The target is a nuclear transport factor 2 family protein from Chitinophagaceae.

Target sequence: MNKRNAELQSIKNTITLYIGGIYTGDIEMLRKAFHPKAMMYGTSPDNVTIVEIEGLYNFVASHKPLSETGEPHYCFISSIQYAGNAASVEMIGESAYGNDYTNYFQLLKIDGKWVIASKSYNATASKP

Starting nanobody, numbered sequentially along the chain: EVQLVESGGGLVQAGGSLRLSCVASGITVRKSIIAWYRQPPGNERDWVATIVGSYIDYADSVKGRFTVSRDNAKNTLYLQMNSLEPEDTATYYCWDFIRDIWGQGTLVTVSS

This is the structural model for those sequences.
Amino acid sequence: MNKRNAELQSIKNTITLYIGGIYTGDIEMLRKAFHPKAMMYGTSPDNVTIVEIEGLYNFVASHKPLSETGEPHYCFISSIQYAGNAASVEMIGESAYGNDYTNYFQLLKIDGKWVIASKSYNATASKP
Amino acid sequence: EVQLVESGGGLVQAGGSLRLSCVASGITVRKSIIAWYRQPPGNERDWVATIVGSYIDYADSVKGRFTVSRDNAKNTLYLQMNSLEPEDTATYYCWDFIRDIWGQGTLVTVSS
Repeated sequence: MNKRNAELQSIKNTITLYIGGIYTGDIEMLRKAFHPKAMMYGTSPDNVTIVEIEGLYNFVASHKPLSETGEPHYCFISSIQYAGNAASVEMIGESAYGNDYTNYFQLLKIDGKWVIASKSYNATASKP
Repeated sequence: EVQLVESGGGLVQAGGSLRLSCVASGITVRKSIIAWYRQPPGNERDWVATIVGSYIDYADSVKGRFTVSRDNAKNTLYLQMNSLEPEDTATYYCWDFIRDIWGQGTLVTVSS
């Protein structure tokens, strides 16, 4: 596996931890995906969210996991771009908590591991 | 205790199809991150596909030919392999991403 493909796979593995953590409600999976000082920025029709990443963990902990609600959480990574130790990832996440999300992740490679330093998103209500 | 057991390997001619199974115990496949890997003779293990929830990702070399699915009632993952090529010859493993647990593998041989 060439170096570029190995880096892209490593970035995808971090996003996979995020996807798995959301799907199962596993906060420790999310802690492995995010830097402890990560921030989350979100918009929805009537709201703006700007919180430390612990806010995501509290939200996930206060909701029934998607693995139990039957919400499929269709995820599609639409782009990965990286330069050196910095990366951005765009991911569509449909049917989660009644919403469809467009997620923008900013990642850093720290001590040989890609971690999410920032997540921003737009949320809209899922179609029935 | 967590255990993954692959089956369904065998000899198949190029262009043929084969379905592999990965039966899990000690974990619930629906709530797990599971990957398929393969190890060609004399080579390193190569990533094939990963599944978590409704998200499935495939290596470029198998896209369009291989399909991962789950049967939650049987606690089983499947790897449907179509349009097989001699280069697909390998021992195929399923792997629990979080727990770092491997199955014993099932050998697939694709003859030309």

Every statement about binding here comes from a predicted interface, so structures and outcomes alike are computed rather than measured.

The first candidate is Asp57→Asn/Phe97→Met. In the starting binder, Asp57 in CDR2 forms a salt bridge with target Lys12, and Phe97 in CDR3 rests against target Asn13 and Leu17. Predicted affinity is compromised, so the starting design remains the template, the base for further mutations. Met97 keeps both contacts and adds target Thr16, but Asn57 only grazes Lys12. Losing the charge pair is a plausible cause, though the mutations are not tested apart.

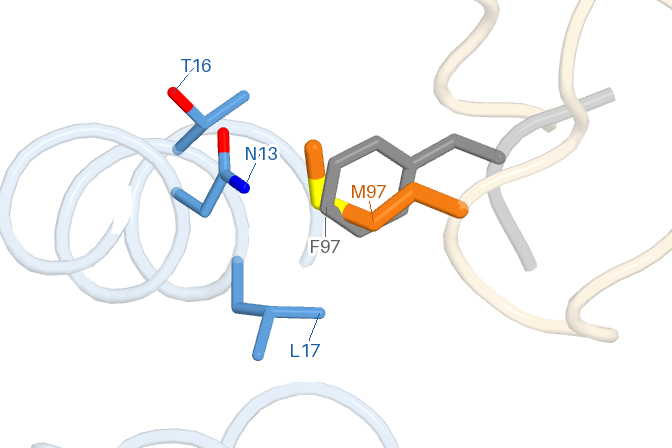
Phe97→Met beside target Asn13, Thr16 and Leu17, with the old side chain gray, the new one orange and target residues blue. Dashes in these pictures mark polar contacts in a single prediction; the text follows the consensus of the predictions, so the two can differ.

Next is Ile33→Val/Phe97→Gln, which changes the same phenylalanine and shortens a CDR1 residue lying against target Thr16 and Gly20. This variant's affinity is estimated to be higher, and it becomes the template. Val33 makes only light contact, while Gln97 stays against target Asn13 and Leu17 and hydrogen-bonds to Thr16 and the Asn13 backbone. Binder Lys31 also gains contact with target Thr24. An amide probably suits this partly polar helix face better than a phenyl ring, although Val33 may share the credit.

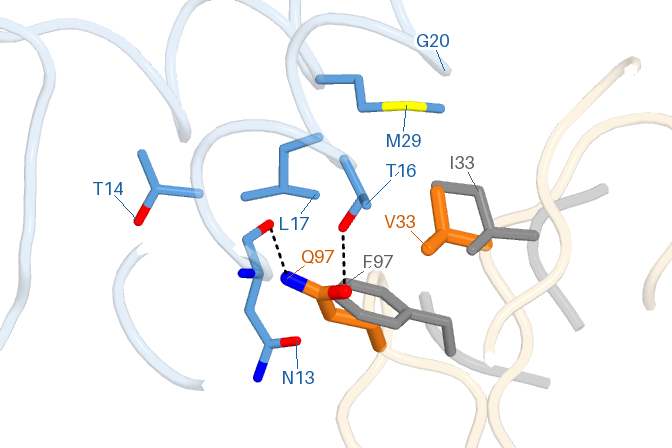
Phe97→Gln and Ile33→Val with target Asn13, Thr16, Leu17 and Gly20.

Lys31→Thr/Gln97→Val replaces the CDR1 lysine on target Thr24 and the newly hydrogen-bonded glutamine. The pair is predicted to strongly disfavor binding. The model cannot place this binder reliably, so there are no new contacts to read. Valine cannot make glutamine's side-chain hydrogen bonds, and both replacements have less reach, which may contribute.

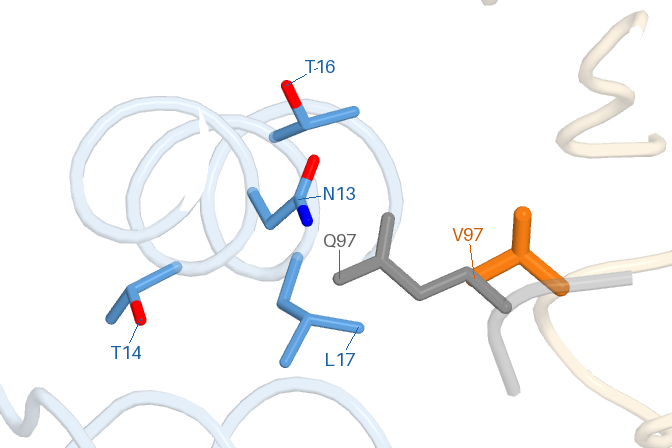
Gln97→Val near target Asn13, Thr16 and Leu17.

Thr50→Ser/Val52→Ile alters CDR2, where Thr50 brushes target Gln9 and Thr16, and Val52 sits against target Ile19. The computed verdict is a large loss. Ser50 has no lasting contact, while Ile52 extends to target Gly20 and Tyr23. The binder shifts, and its Gln97 loses the bond to the target Asn13 backbone. Extra bulk at 52 may be pushing it out of position.

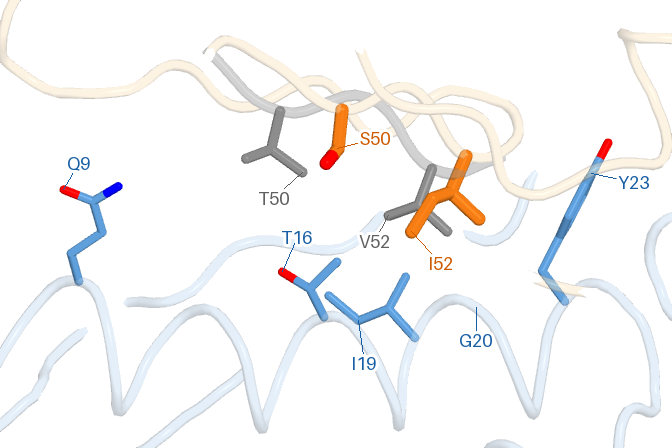
Val52→Ile and Thr50→Ser with target Gln9, Thr16, Ile19, Gly20 and Tyr23.

Gln97→Leu changes only the residue that hydrogen-bonds to target Asn13 and Thr16. The modelled consequence for complex formation is a loss. Leu97 still lies against target Asn13 and Leu17, but both hydrogen bonds disappear, as does one from binder Arg30 to the target Ser67 backbone. Since leucine is similar in size, this suggests that glutamine's polar tip matters.

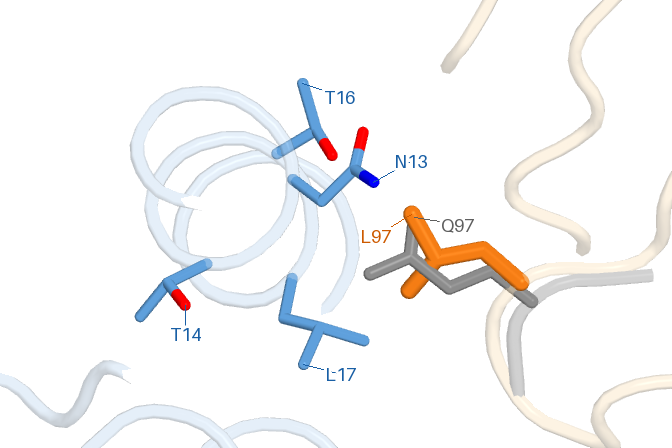
Gln97→Leu beside target Asn13, Thr16 and Leu17.

In Lys31→Ser/Ile98→Gln, the outgoing lysine touches target Thr24, while the CDR3 isoleucine contacts target Met29 and hydrogen-bonds through its backbone to target Lys32. The predicted verdict is essentially unchanged binding, and the template stays. Both new residues preserve those contacts, and Gln98 adds a hydrogen bond to target Asp26. That bond may only repay the cost of taking polar groups out of water.

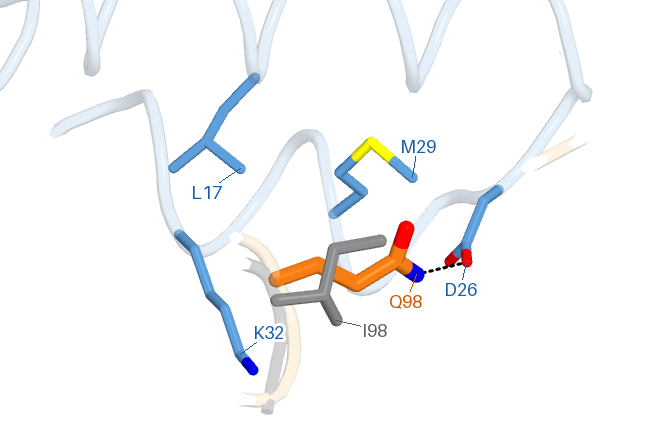
Ile98→Gln with target Asp26, Met29 and Lys32.

Tyr55→Glu replaces the CDR2 ring that covers target Thr16, Ile19 and Cys75. Predicted affinity is severely compromised, and no dependable binding arrangement emerges. A likely reason is that a carboxylate is costly to bury against this largely nonpolar patch.

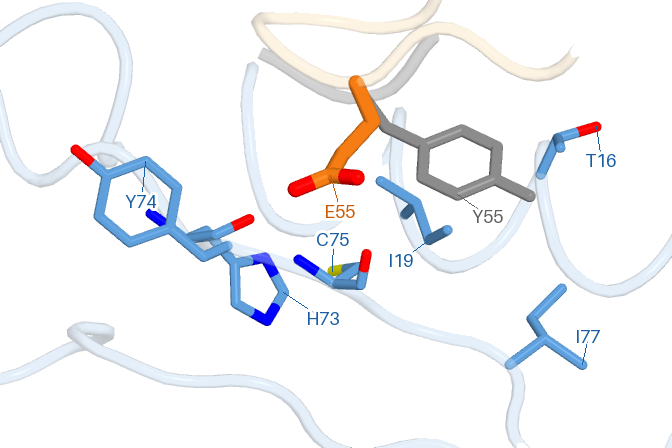
Tyr55→Glu laid onto the earlier design's pose, near target Thr16, Ile19 and Cys75.

Arg30→Tyr/Gly53→Ile changes the CDR1 arginine bonded to the target Ser67 backbone and a CDR2 glycine that skims target Tyr23. Affinity is estimated to be far lower than the template's. Tyr30 makes no persistent contact, Ile53 presses against Tyr23, and binder Ser54 loses its hydrogen bond to the target Pro72 backbone. The missing arginine bond could matter, as could a branched side chain distorting a loop that had glycine's flexibility.

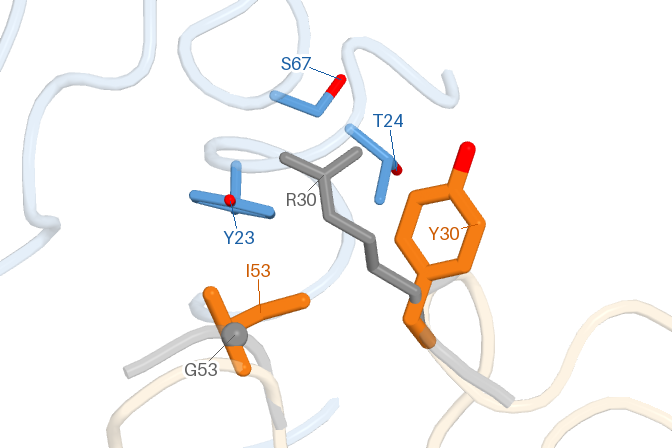
Arg30→Tyr and Gly53→Ile with target Tyr23, Thr24 and Ser67.

Lys31→Tyr/Trp95→Leu swaps the lysine on target Thr24 and a CDR3 tryptophan in light contact with target Asn13. Together they are expected to strongly disfavor binding. Tyr31 sits against target Ser67 instead, and Leu95 loses touch with the target. These small contact changes do not explain so large an effect. The tryptophan may help shape the binder's own surface, but that is a guess.

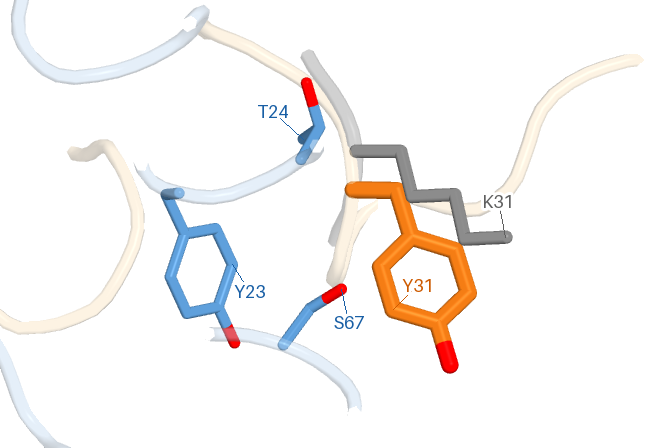
Lys31→Tyr near target Tyr23, Thr24 and Ser67.

Val52→Tyr/Ile98→Val enlarges the residue on target Ile19 and trims the one on target Met29. The calculation returns a large loss. Tyr52 adds target Thr16, and Val98 retains its contacts with target Met29 and Lys32. However, binder Arg30 and Ser54 lose their bonds to the target backbone, and Lys31 leaves Thr24. As with isoleucine at 52, added bulk seems to disturb neighboring contacts.

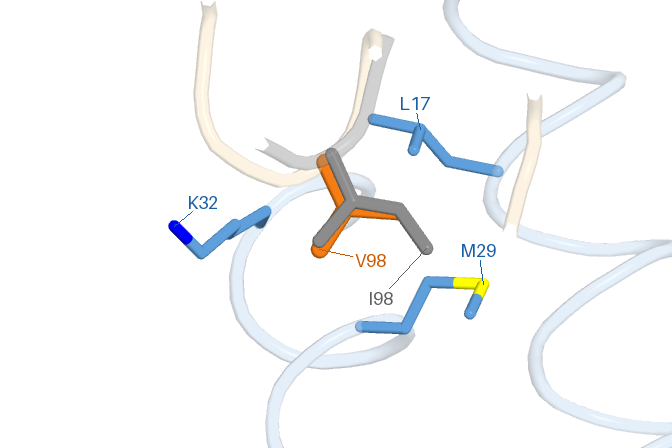
Ile98→Val with target Leu17, Met29 and Lys32.

Lys31→Ile/Gln97→Thr again replaces the lysine on target Thr24 and the glutamine bonded to target Asn13 and Thr16. For complex formation, the prediction is a large loss. Ile31 only brushes target Thr24 and Ser67, and Thr97 hardly reaches target Leu17 and makes neither hydrogen bond. Polarity at 97 appears insufficient without length, although Ile31 may also be costly.

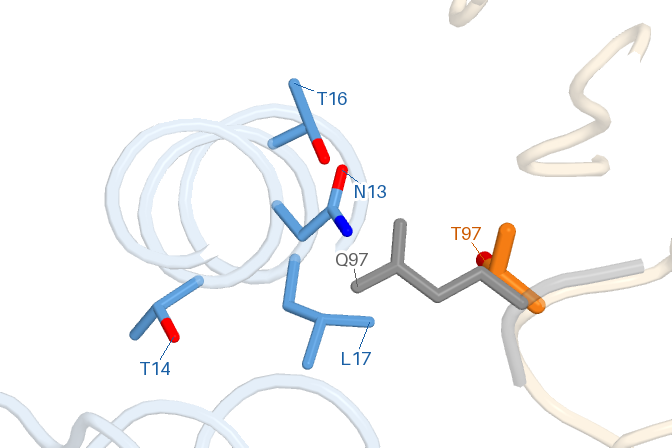
Gln97→Thr near target Asn13, Thr16 and Leu17.

Tyr55→Leu/Trp95→His changes the ring on target Thr16, Ile19 and Cys75 along with the tryptophan near target Asn13. The modelled verdict is sharply reduced binding, with no trustworthy placement of the binder. Leucine may be the wrong shape to replace the tyrosine, but this is also another poor result for a candidate lacking Trp95.

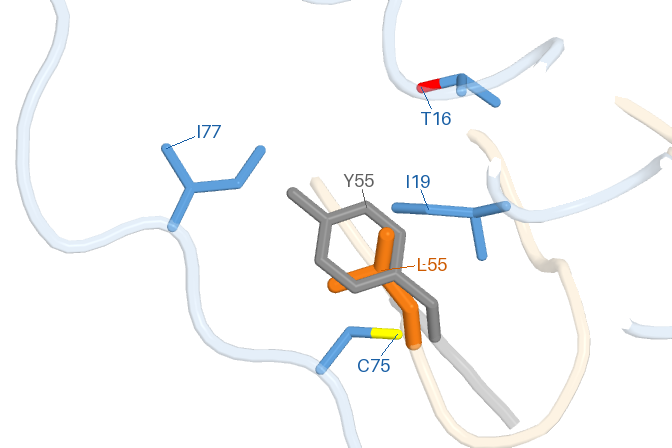
Tyr55→Leu near target Thr16, Ile19, Cys75 and Ile77.

Arg30→Tyr/Tyr55→Asn removes the arginine bonded to target Ser67 and the same CDR2 ring. Predicted affinity is about unaltered, so the template is kept. Tyr30 lightly touches target Tyr23 and Ser67, and binder Gln97 loses its bond to target Thr16. Asn55 stays against target Cys75 and hydrogen-bonds to the backbone of His73 and Cys75, which may compensate for the lost ring. Since Tyr30 is tolerated here, Gly53→Ile looks the likelier cause of the earlier loss.

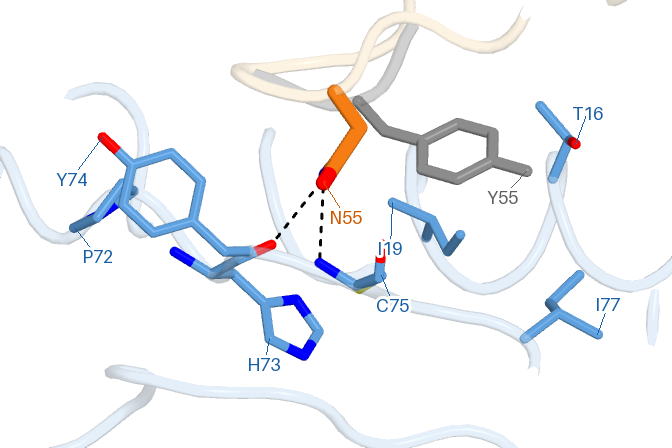
Tyr55→Asn with target Ile19, His73 and Cys75.

Lys31→Phe/Tyr58→Glu replaces the lysine on target Thr24 and a CDR2 tyrosine with no consistent target contact. Affinity is estimated to be higher, and both mutations enter the template. Phe31 spans target Thr24 and Ser67, while Glu58 also stays clear of the target. The broader ring contact is the visible explanation, but an indirect effect of Glu58 cannot be excluded.

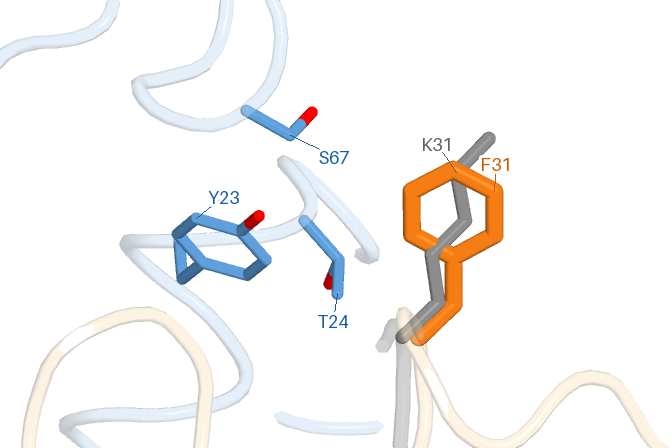
Lys31→Phe with target Tyr23, Thr24 and Ser67.

Ile98→Val now comes alone, at the residue touching target Met29 and backbone-bonded to target Lys32. It is predicted to favor binding and is carried forward. Val98 keeps both interactions, and binder Val33 settles against target Thr16 and Leu17, so the smaller side chain may allow closer seating. This also points to Tyr52 as the trouble in the earlier pairing, although the template has since changed.

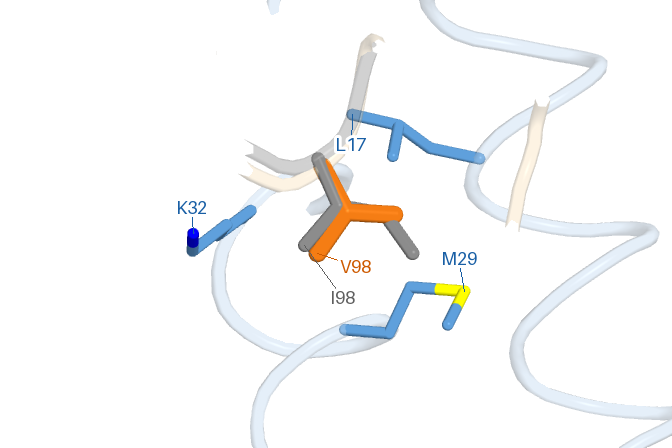
Ile98→Val beside target Leu17, Met29 and Lys32.

Tyr55→Arg puts a long, positively charged side chain where the ring covers target Thr16, Ile19 and Cys75. The computed result is a large loss, with no reliable bound arrangement. Glutamate fares similarly while neutral asparagine is tolerated in its pairing, suggesting that this patch resists either charge.

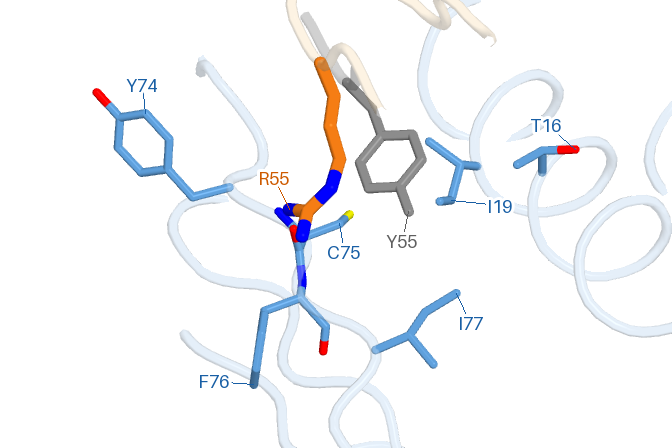
Tyr55→Arg laid onto the earlier design's pose, near target Thr16, Ile19 and Cys75.

The best design overall carries Lys31→Phe/Ile33→Val/Tyr58→Glu/Phe97→Gln/Ile98→Val. It is predicted to bind far better than the starting nanobody, with a confidently modelled interface.

Final sequence: EVQLVESGGGLVQAGGSLRLSCVASGITVRFSVIAWYRQPPGNERDWVATIVGSYIDEADSVKGRFTVSRDNAKNTLYLQMNSLEPEDTATYYCWDQVRDIWGQGTLVTVSS

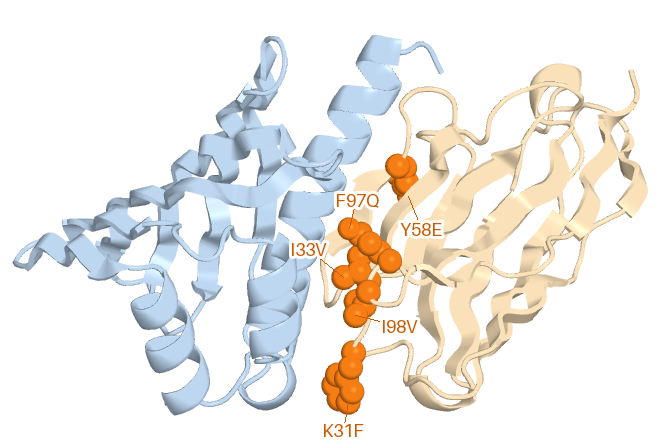
The final complex, with the target pale blue, the binder pale orange and side chains that differ from the start as orange spheres.

For this target, the predictions favor a binder that covers the helix from Gln9 to Ile19 with a mix of polar and nonpolar contacts. Binder position 97 does best with glutamine, long enough to lie against target Leu17 while hydrogen-bonding to Asn13 and Thr16. Position 55 favors tyrosine over target Ile19 and Cys75, with backbone-bonding asparagine a possible alternative. Compact valines suit 33, 52 and 98, facing target Leu17, Ile19 and Met29 respectively. Around the edges, the best model has binder Phe31 on target Thr24 and Ser67, Arg30 bonded to target Tyr23 and Ser67, and Asp57 paired with target Lys12.

The clearest things to avoid are a charge at binder position 55 and loss of the amide at 97. On the weaker evidence of paired mutations, the predictions also disfavor added bulk at 52 or 53, replacing Trp95 and neutralizing Asp57.